# Side-chain edits to a minibinder against a Eubacteriales O-fucosyltransferase

The surface covered by the binder consisted mostly of loops, rich in proline and charged residues, together with a short helical patch. It belonged to the GDP-fucose protein O-fucosyltransferase from Eubacteriales, possibly represented here by a single domain. All structures and binding effects below were computed rather than measured.

Target sequence: MTKTKFLLIREIAAGLWHEMHHVLTQLLAAEILQRIPVVYWGEGSLYASSDGSNAFEQFFLPVSGCNVHDLAKEEFSFYPKRWNSANILLPNPHPIVDDGHGTDHLAECDADVCVRDTYIDVEKIIPFIPEEHPLYGLNRRDLFYHLIHKYIRLQKEVRALIDAFYDENMKGTAFLAVHIRSSDKIVEVRHLHELNSRYPREIEKVLQANPGIRIFLMTDCIEILEEYKKRYGDLLIHTECRRVPGNGQGVHFQEYPDNRRKGFEIILDTWLAARCDFFIGNGYSNVSAAVSELKNWKNDRIKLLY

Starting binder, 64 residues: KWLDYSDPEGRELLRLLRAAQQALSDWNKSGSAEDQRRFEEAGQAFMDYKMYLESQGYYIELPM

In silico complex, binder last:
């Protein structure tokens, strides 16, 4: 009789879609290892709940029938050994520092609970997919698309708010989603300016080919929102998410009265963008990557700028 | 002004990062309270210097 084993996926104190790509990468690892996945975003999460509950579950249904409290048993062994039943709920102590052993758990880990508390690029895990596994041979985008559709289910309340916005503002009209980011990266002014200067050309191509199409703008930058509202007028809509000055600290690190709202605004924009007919995004952004992964886009319907 | 890892400030930050990484590796292997304390000390030294450099106007991209 095979002993039941678990993969515990912990927060890494990152922005929402960096966290989600960590979750998805480790869900792949759990499939390879045939371990029951458990996601726990605790006090160390940028989205931490004020009542101490699992922040992942503010937005999404659990990825399995087990929760972190099922893992807090003295008879369980843990990998790495710094984790144990007494500290399993404590914050991840090293969200920035890694130890260079990101794939060791894929080779020979016999622990009852394997804890994944460090980000690793999914490309490092792909070589471990067995040939008989349904995900074998998929590229990065298709791999994440399938993992999202298998494991990531919005909480009912979150889905209802997304549907309400769509029904009130977007239903019955074709939309081009545009994601322009400038706030939480410090980049050379020339490169960011040049990349962002290409958006109007790409937008115009879509507008000319699709009479009547409107624009759904996603941006965390006050100045970009103001510029695009002037340029496109009544064609443009957006959510009422919080925005910051272009040279300020990023939205992920702003204080909110409620961290649930912080995460929800990103989820709202991301899922609404995936319901659009076309997408133009920033190829360096995790949010734009997420939009590309949420839907099986035809190649002529999506463009990521680099 | 991006931190240059060939300059004295960059070399010191890198040294502190590598010390914190080694201490984390030791704690991951042992699970001991002694190695936890050593990691907490090395990690704090790294974070303090990083924050100091940021206060001096540096933009920092950590090497992976």
């Amino acid at each position: 009789m095979t002993k039941t084993k678990f993969l515990l996926i912990r927060e890494i104190a990152a922005g929402l879609w960096h966290e989600m790509h960590h979750v998805l990468t480790q869900l792949l690892a759990a499939e390879i290892l045939q371990r029951i996945p458990v996601v726990y975003w605790g006090e160390g999460s940028l989205y931490a709940s004020s009542d101490g509950s699992n922040a992942f579950e503010q937005f999404f249904l659990p990825v399995s029938g087990c929760n972190v409290h099922d893992l807090a048993k003295e008879e369980f062994s843990f990998y790495p050994k710094r984790w144990n039943s007494a500290n399993i709920l404590l914050p991840n102590p090293h969200p920035i520092v890694d130890d260079g052993h990101g794939t060791d758990h894929l080779a020979e880990c016999d622990a009852d609970v394997c804890v994944r508390d460090t980000y690793i690029d999914v490309e490092k895990i792909i070589p471990f997919i067995p040939e008989e596994h349904p995900l074998y041979g998929l590229n990065r985008r298709d791999l994440f698309y399938h993992l999202i559709h298998k494991y990531i289910r919005l909480q009912k309340e979150v889905r209802a708010l997304i549907d309400a916005f769509y029904d009130e503002n977007m239903k019955g009209t074709a939309f081009l989603a545009v994601h322009i980011r400038s706030s939480d990266k410090i980049v050379e002014v020339r490169h960011l300016h040049e990349l962002n200067s290409r958006y109007p050309r790409e937008i115009e191509k879509v507008l000319q080919a699709n009479p009547g199409i409107r624009i759904f703008l996603m941006t965390d930058c006050i100045e970009i929102l103001e510029e695009y509202k002037k340029r496109y007028g009544d064609l443009l809509i957006h959510t009422e998410c919080r925005r910051v000055p272009g040279n300020g600290q990023g939205v992920h690190f702003q204080e909110y009265p409620d961290n649930r709202r912080k995460g929800f605004e990103i989820i709202l924009d991301t899922w609404l963008a995936a319901r659009c007919d076309f997408f133009i995004g920033n190829g360096y952004s995790n949010v734009s990557a997420a939009v590309s992964e949420l839907k099986n886009w035809k190649n002529d319907r999506i463009k990521l700028l680099y | 002004k991006w931190l240059d890892y060939s300059d004295p400030e960059g070399r010191e930050l890198l040294r502190l990062l590598r010390a914190a990484q080694q201490a984390l590796s030791d704690w991951n292997k042992s699970g001991s309270a002694e190695d936890q304390r050593r990691f907490e000390e090395a990690g704090q030294a790294f974070m303090d210097y990083k924050m100091y450099l940021e206060s001096q106007g540096y933009y920092i991209e950590l090497p992976m």

The binder's two helices faced the target loops at Pro80 to Arg82 and Pro93 to Asp99, while its terminal loops reached the target's Ile186 and Val187. A script chose the edits, applying each to the best design so far, termed the incumbent. Throughout, edited residues are the binder's and the partners they contact are the target's.

## Gln21 to Leu

Gln21, in the first helix, lay against Val97 and hydrogen-bonded to the backbone of Asp98. Upon its replacement by leucine, the complex was predicted to form far less readily. Leu21 only grazed Asp98, and the binder's Ala20, Leu24 and Met47 lost packing on Val97 or Ile96. Leucine cannot hydrogen-bond through its side chain, which probably loosened the hold on this loop.

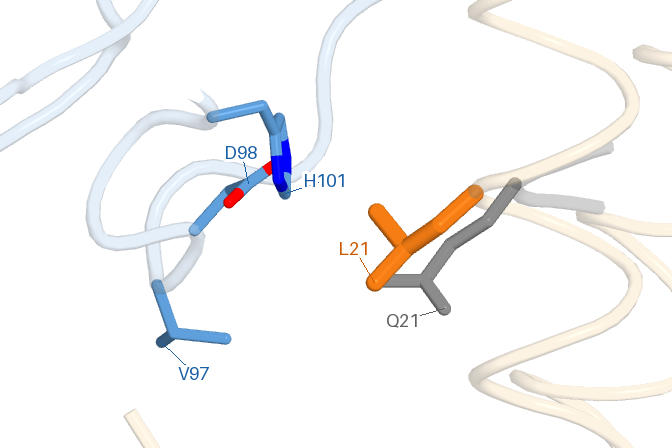
Gln21 to Leu beside Val97, Asp98 and His101, with the old side chain gray, the new one orange and target residues blue. Here and below, any dashes link polar atoms that lie close in one sampled model; the description keeps to bonds found in a majority of the models.

## Trp27 to Asp

Trp27, also in the first helix, rested on Arg82 and Pro93. With aspartate in place, predicted engagement of the target was far worse than the incumbent's. No reliable bound arrangement emerged. A carboxylate might pair with arginine, but it presumably could not replace the broad indole surface.

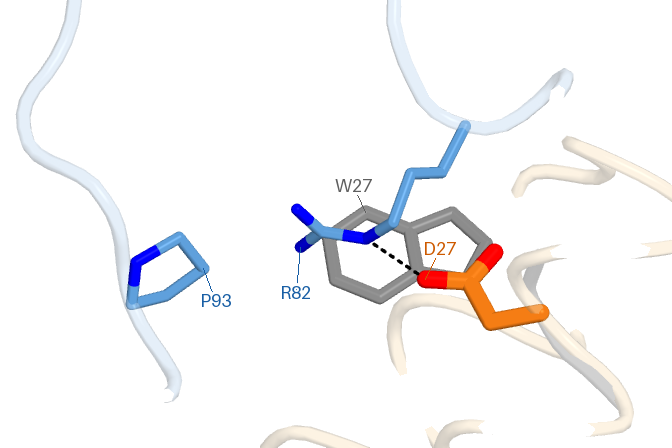
Trp27 to Asp, with the target's Arg82 and Pro93.

## Leu24 to Ile

Leu24, in the first helix, touched His94, Val97, Asp98 and Asp99. Relative to the incumbent, isoleucine kept predicted affinity near baseline, and the edit was not retained. Ile24 contacted only His94, while the binder's Ala20 left Val97 and its Gln21 and Asn28 lost hydrogen bonds to Asp98 and Asp99. The contacts did not explain why these losses cost so little.

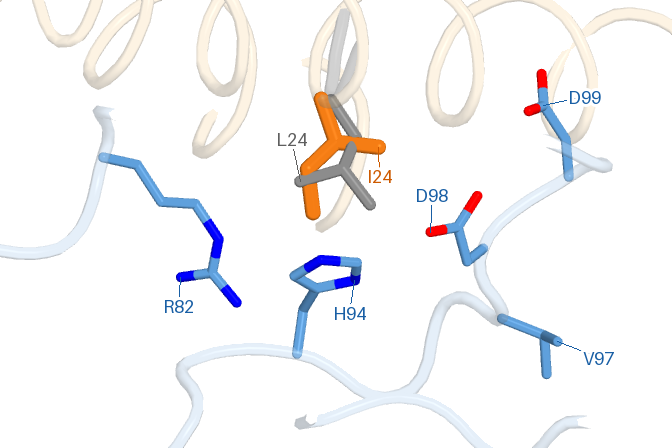
Leu24 to Ile, with the target's Arg82, His94, Val97, Asp98 and Asp99.

## Gln21 to Phe

Phenylalanine was next placed at position 21, where glutamine met Val97 and the Asp98 backbone. The modelled complex formed far less readily. Phe21 packed against Ile96, Val97 and Asp99, but the hydrogen bond was gone, and the binder's Ala20 and Leu24 lost Val97. The ring seemed to gain its contacts at its neighbours' expense.

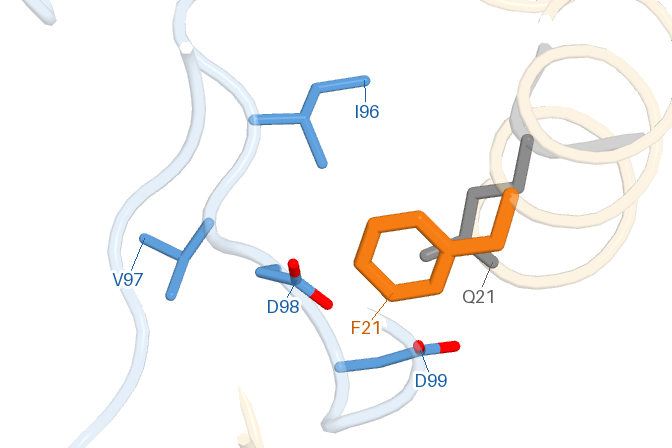
Gln21 to Phe, with the target's Ile96 to Asp99.

## Leu24 to Gln

This variant exchanged Leu24, seated against His94 and Val97 to Asp99, for glutamine. It was predicted to engage the target worse than the incumbent. Gln24 merely brushed Arg82, Pro95, Ile96 and Thr118, and the neighbouring contacts lost with isoleucine were lost again. A new salt bridge from the binder's Glu61 to Arg190 did not compensate. Glutamine apparently surrendered nonpolar packing without finding a polar partner.

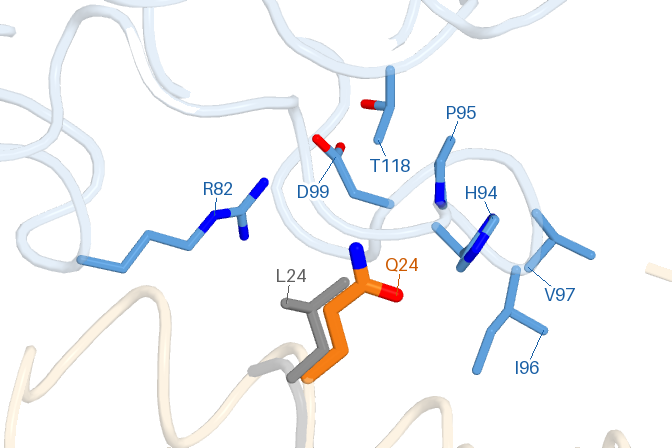
Leu24 to Gln, with target residues including Arg82, Pro95, Ile96 and Thr118.

## Trp27 to Thr

Threonine replaced the tryptophan that lay on Arg82 and Pro93. Against the incumbent, this lowered predicted affinity sharply. The binder again could not be placed with confidence. Since a small neutral residue also fared badly, loss of the ring was a likelier cause than aspartate's charge.

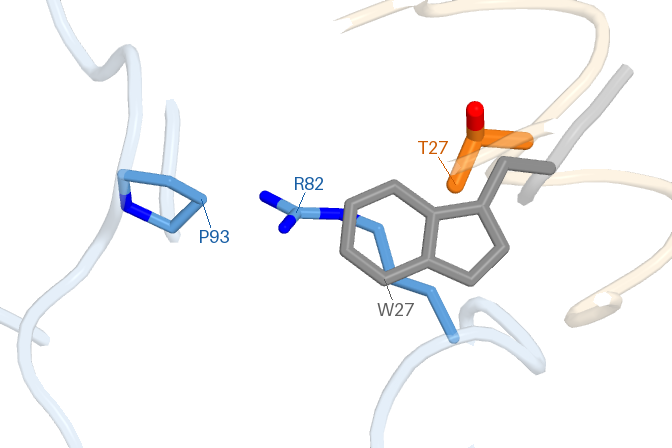
Trp27 to Thr, with the target's Arg82 and Pro93.

## Leu24 to Arg

Leu24, with its contacts to His94, Val97, Asp98 and Asp99, was changed to arginine. The complex was predicted to form more readily, and this variant became the incumbent. Arg24 still packed on Asp98 and Asp99, and added a hydrogen bond to Asn92 and a salt bridge with Asp117. Its long reach to polar partners probably outweighed the nearby like charge of the target's Arg82.

Elsewhere in the binder, Phe39 gained Val97 and Glu40 gained Pro93 and His94, whereas Gln21 lost its bond to the Asp98 backbone and Asn28 its bond to Arg82.

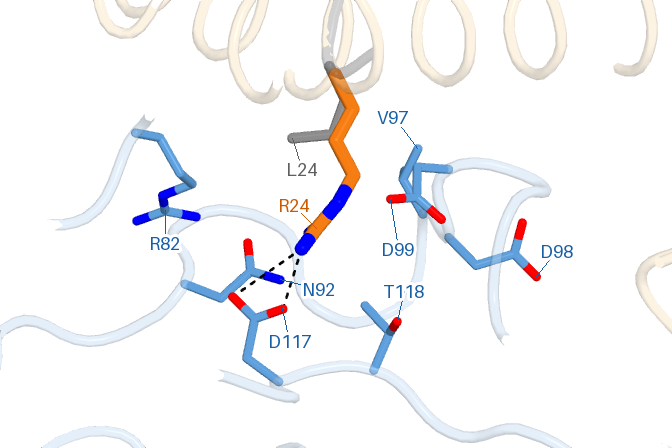
Leu24 to Arg, with target residues including Arg82, Asn92, Asp98, Asp99 and Asp117.

## Gln21 to Asp

In the new incumbent, Gln21 touched Val97 and still formed a hydrogen bond with Asp98, though no longer with its backbone. With aspartate in place, the target was engaged far worse in the model. Asp21 kept Val97 but lost the bond, and the binder's Glu40 and Gln44 lost backbone hydrogen bonds with His94. Like leucine and phenylalanine, aspartate lacks a side-chain donor, and its charge may also have repelled Asp98.

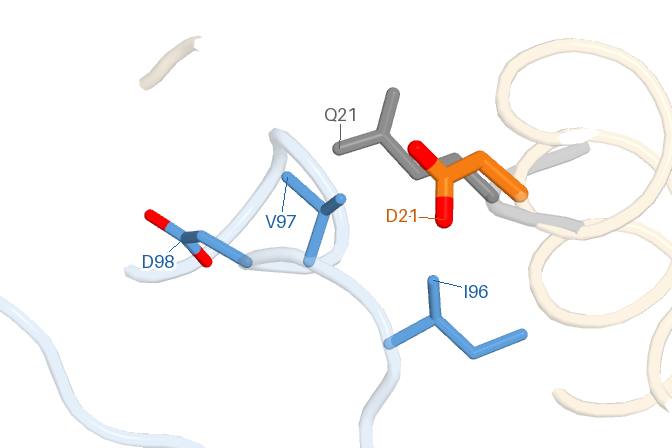
Gln21 to Asp, with the target's Ile96, Val97 and Asp98.

## Tyr59 to Gly

Tyr59, in the C-terminal loop, leaned on Ile186 and Val187. Substituting glycine left predicted affinity about at baseline, and the incumbent stood. Gly59 scarcely reached Val187, while the binder's Trp2 gained Glu188. The tyrosine's packing therefore appeared dispensable.

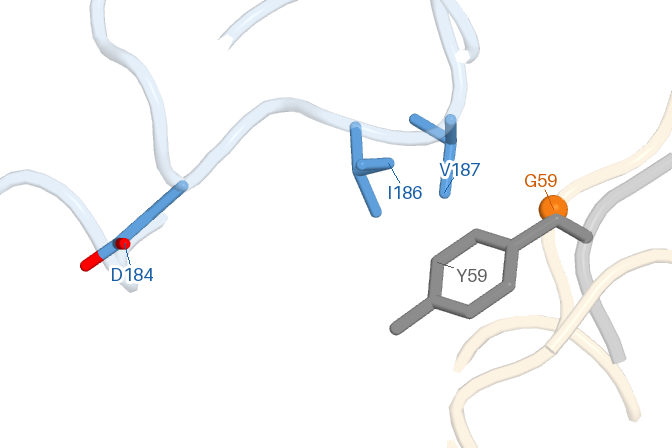
Tyr59 to Gly, with the target's Asp184, Ile186 and Val187.

## Gln44 to Leu

Gln44, in the second helix, packed on His94 and shared a backbone hydrogen bond with it. Upon the change to leucine, the modelled complex formed about as readily, and glutamine was kept. Leu44 preserved the backbone bond but not the packing, suggesting that this packing contributed little.

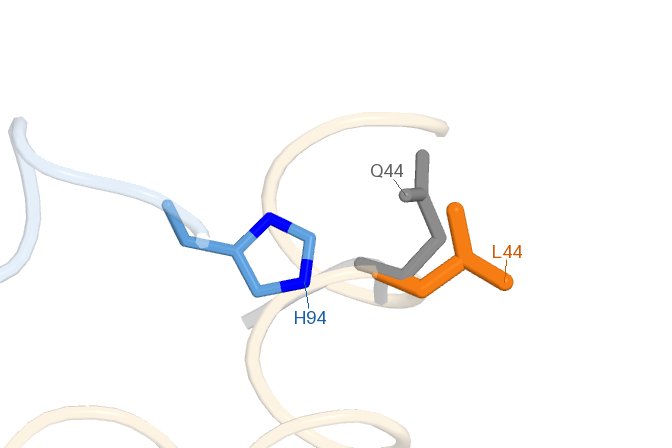
Gln44 to Leu, with the target's His94.

## Ser25 to Phe

Ser25, in the first helix, made only glancing contact with Asp99 and His101. With phenylalanine there, predicted engagement was better than the incumbent's, and the edit was carried forward. Phe25 packed on both residues, plausibly covering surface beyond serine's reach. The binder's Arg24 also traded its Asp117 salt bridge for hydrogen bonds to the backbones of Pro93 and His94, while Glu40 lost its bond with His94.

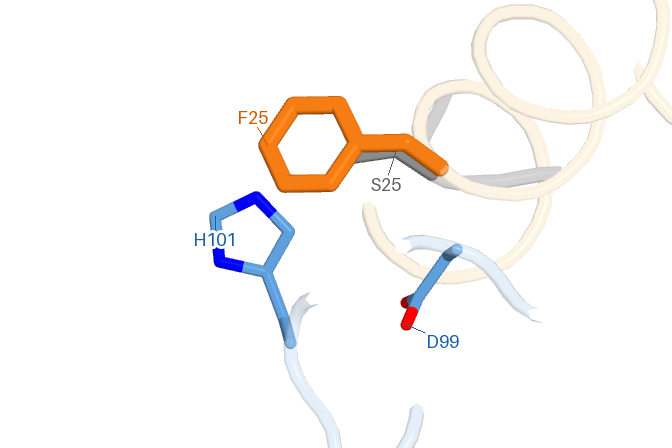
Ser25 to Phe, with the target's Asp99 and His101.

## Arg24 to Ala

Arg24 now hydrogen-bonded to Asn92 and the backbones of Pro93, His94 and Val97, and lay along Asp98 and Asp99. Truncating it to alanine lowered predicted affinity far below the incumbent's. Ala24 hardly met Asp98. Within the binder, Gln21 lost its Asp98 bond, Phe25 lost His101 and Phe39 lost Pro93. Arginine thus seemed to hold the target loop where its neighbours could use it.

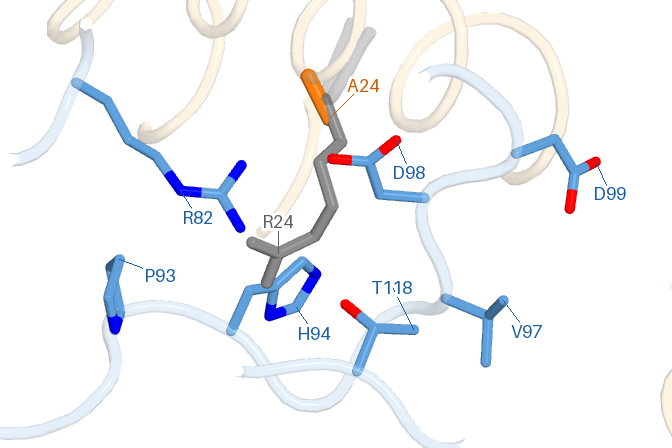
Arg24 to Ala, with target residues including Pro93, His94, Val97, Asp98 and Asp99.

## Gln44 to Asp

Aspartate replaced Gln44, which had both packing and a backbone hydrogen bond with His94. The complex was computed to form more readily, making this variant the incumbent. Asp44 retained the backbone bond and added a further hydrogen bond to His94. A short carboxylate is a good acceptor for histidine, which could explain a gain that leucine had not provided.

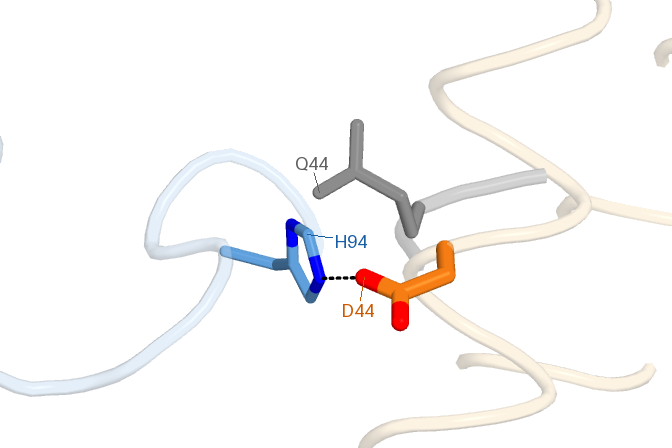
Gln44 to Asp, with the target's His94.

## Phe25 to Tyr

Phe25 at this stage rested on His101. With tyrosine in place, the target was predicted to be engaged about as well as before, and phenylalanine stayed. Tyr25 packed on Asp99 and His101 without forming a hydrogen bond. The shared ring was probably what mattered, with the hydroxyl adding little.

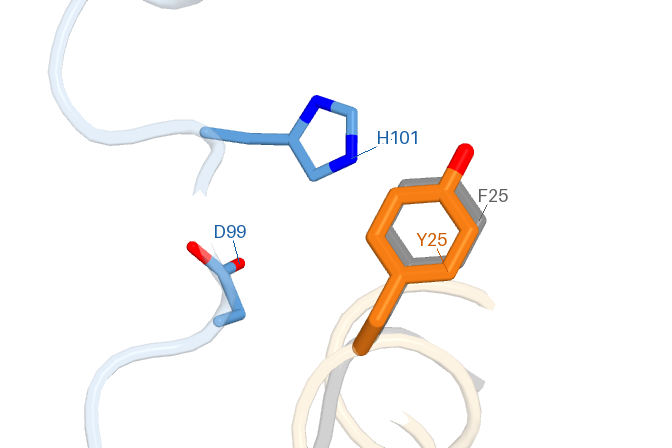
Phe25 to Tyr, with the target's Asp99 and His101.

## Asn28 to Glu

Asn28, in the first helix, touched Pro80 and Arg82, hydrogen-bonded to Asp99, and formed a backbone-to-backbone bond with Lys81. Glutamate reduced expected affinity greatly relative to the incumbent. The model found no dependable placement for the binder. A longer, negative side chain may have crowded this junction and repelled Asp99, to which the amide could donate a hydrogen bond.

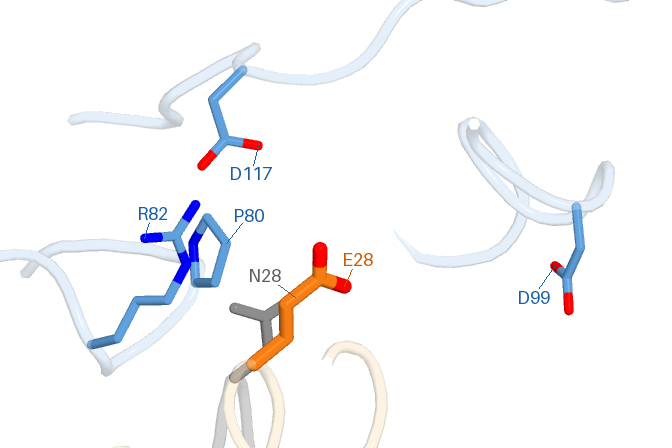
Asn28 to Glu, with the target's Pro80, Arg82, Asp99 and Asp117.

## Trp2 to Met

Trp2, in the N-terminal loop, lay against Val187, Glu188 and Arg190. Upon the edit to methionine, the complex was predicted to form about as readily, leaving the incumbent unchanged. Met2 made no persistent contact with the target. As with Tyr59, packing on this patch seemed to count for little.

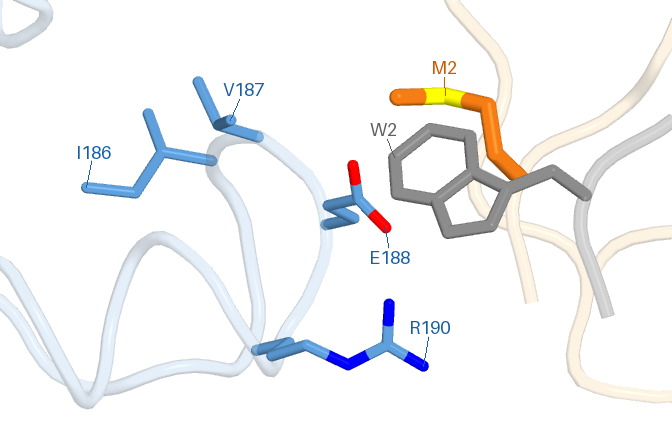
Trp2 to Met, with the target's Ile186, Val187, Glu188 and Arg190.

## Trp27 to Gln

Trp27, still resting on Arg82 and Pro93, was exchanged for glutamine. Predicted engagement was far worse than the incumbent's. Gln27 kept Arg82 but not Pro93. The binder's Gln21 lost Val97 and its Arg24 lost the Asn92 bond, although Met64 gained Asp98. All the replacements at position 27 pointed to a need for a broad surface spanning both arginine and proline.

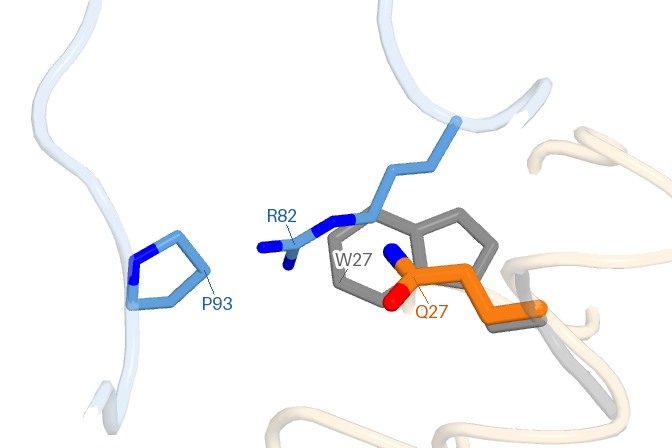
Trp27 to Gln, with the target's Arg82 and Pro93.

## The resulting design and the target's preferences

The best design combined Leu24 to Arg, Ser25 to Phe and Gln44 to Asp. It was predicted to bind far better than the starting design, with a confidently modelled interface.

Final binder: KWLDYSDPEGRELLRLLRAAQQARFDWNKSGSAEDQRRFEEAGDAFMDYKMYLESQGYYIELPM

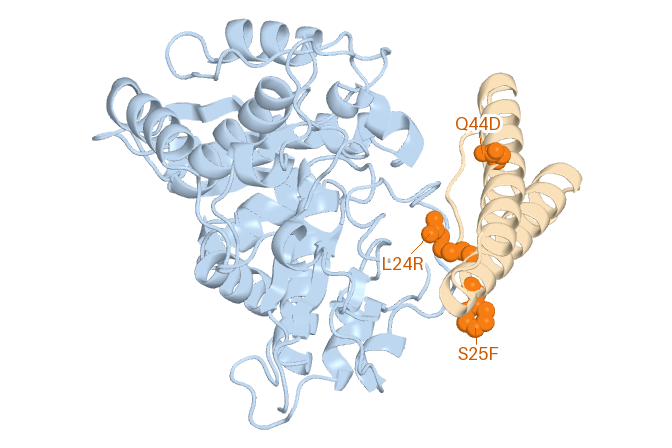
The whole final complex, with the target pale blue, the binder pale orange and side chains that differ from the start as orange spheres.

The predictions favored an interface carried by the binder's first helix. Position 21 preferred glutamine, able to touch Val97 and donate a hydrogen bond to Asp98. Position 24 did best with arginine, long enough to bond with Asn92 and the loop backbone beyond it. Position 25 suited an aromatic ring against His101, position 27 a tryptophan across Arg82 and Pro93, and position 28 its neutral amide beside Asp99. In the second helix, position 44 favored a short acceptor for His94. The binder's Ala20, Phe39, Phe46, Met47 and Leu62 also packed on the target but were never varied, while positions 2 and 59 each tolerated loss of their ring.

The predictions argued against nonpolar residues at position 21, alanine or glutamine at 24, and smaller polar residues at 27. Acidic side chains were favored only opposite His94, and were best avoided at positions 21 and 28, where they faced the target's Asp98 and Asp99.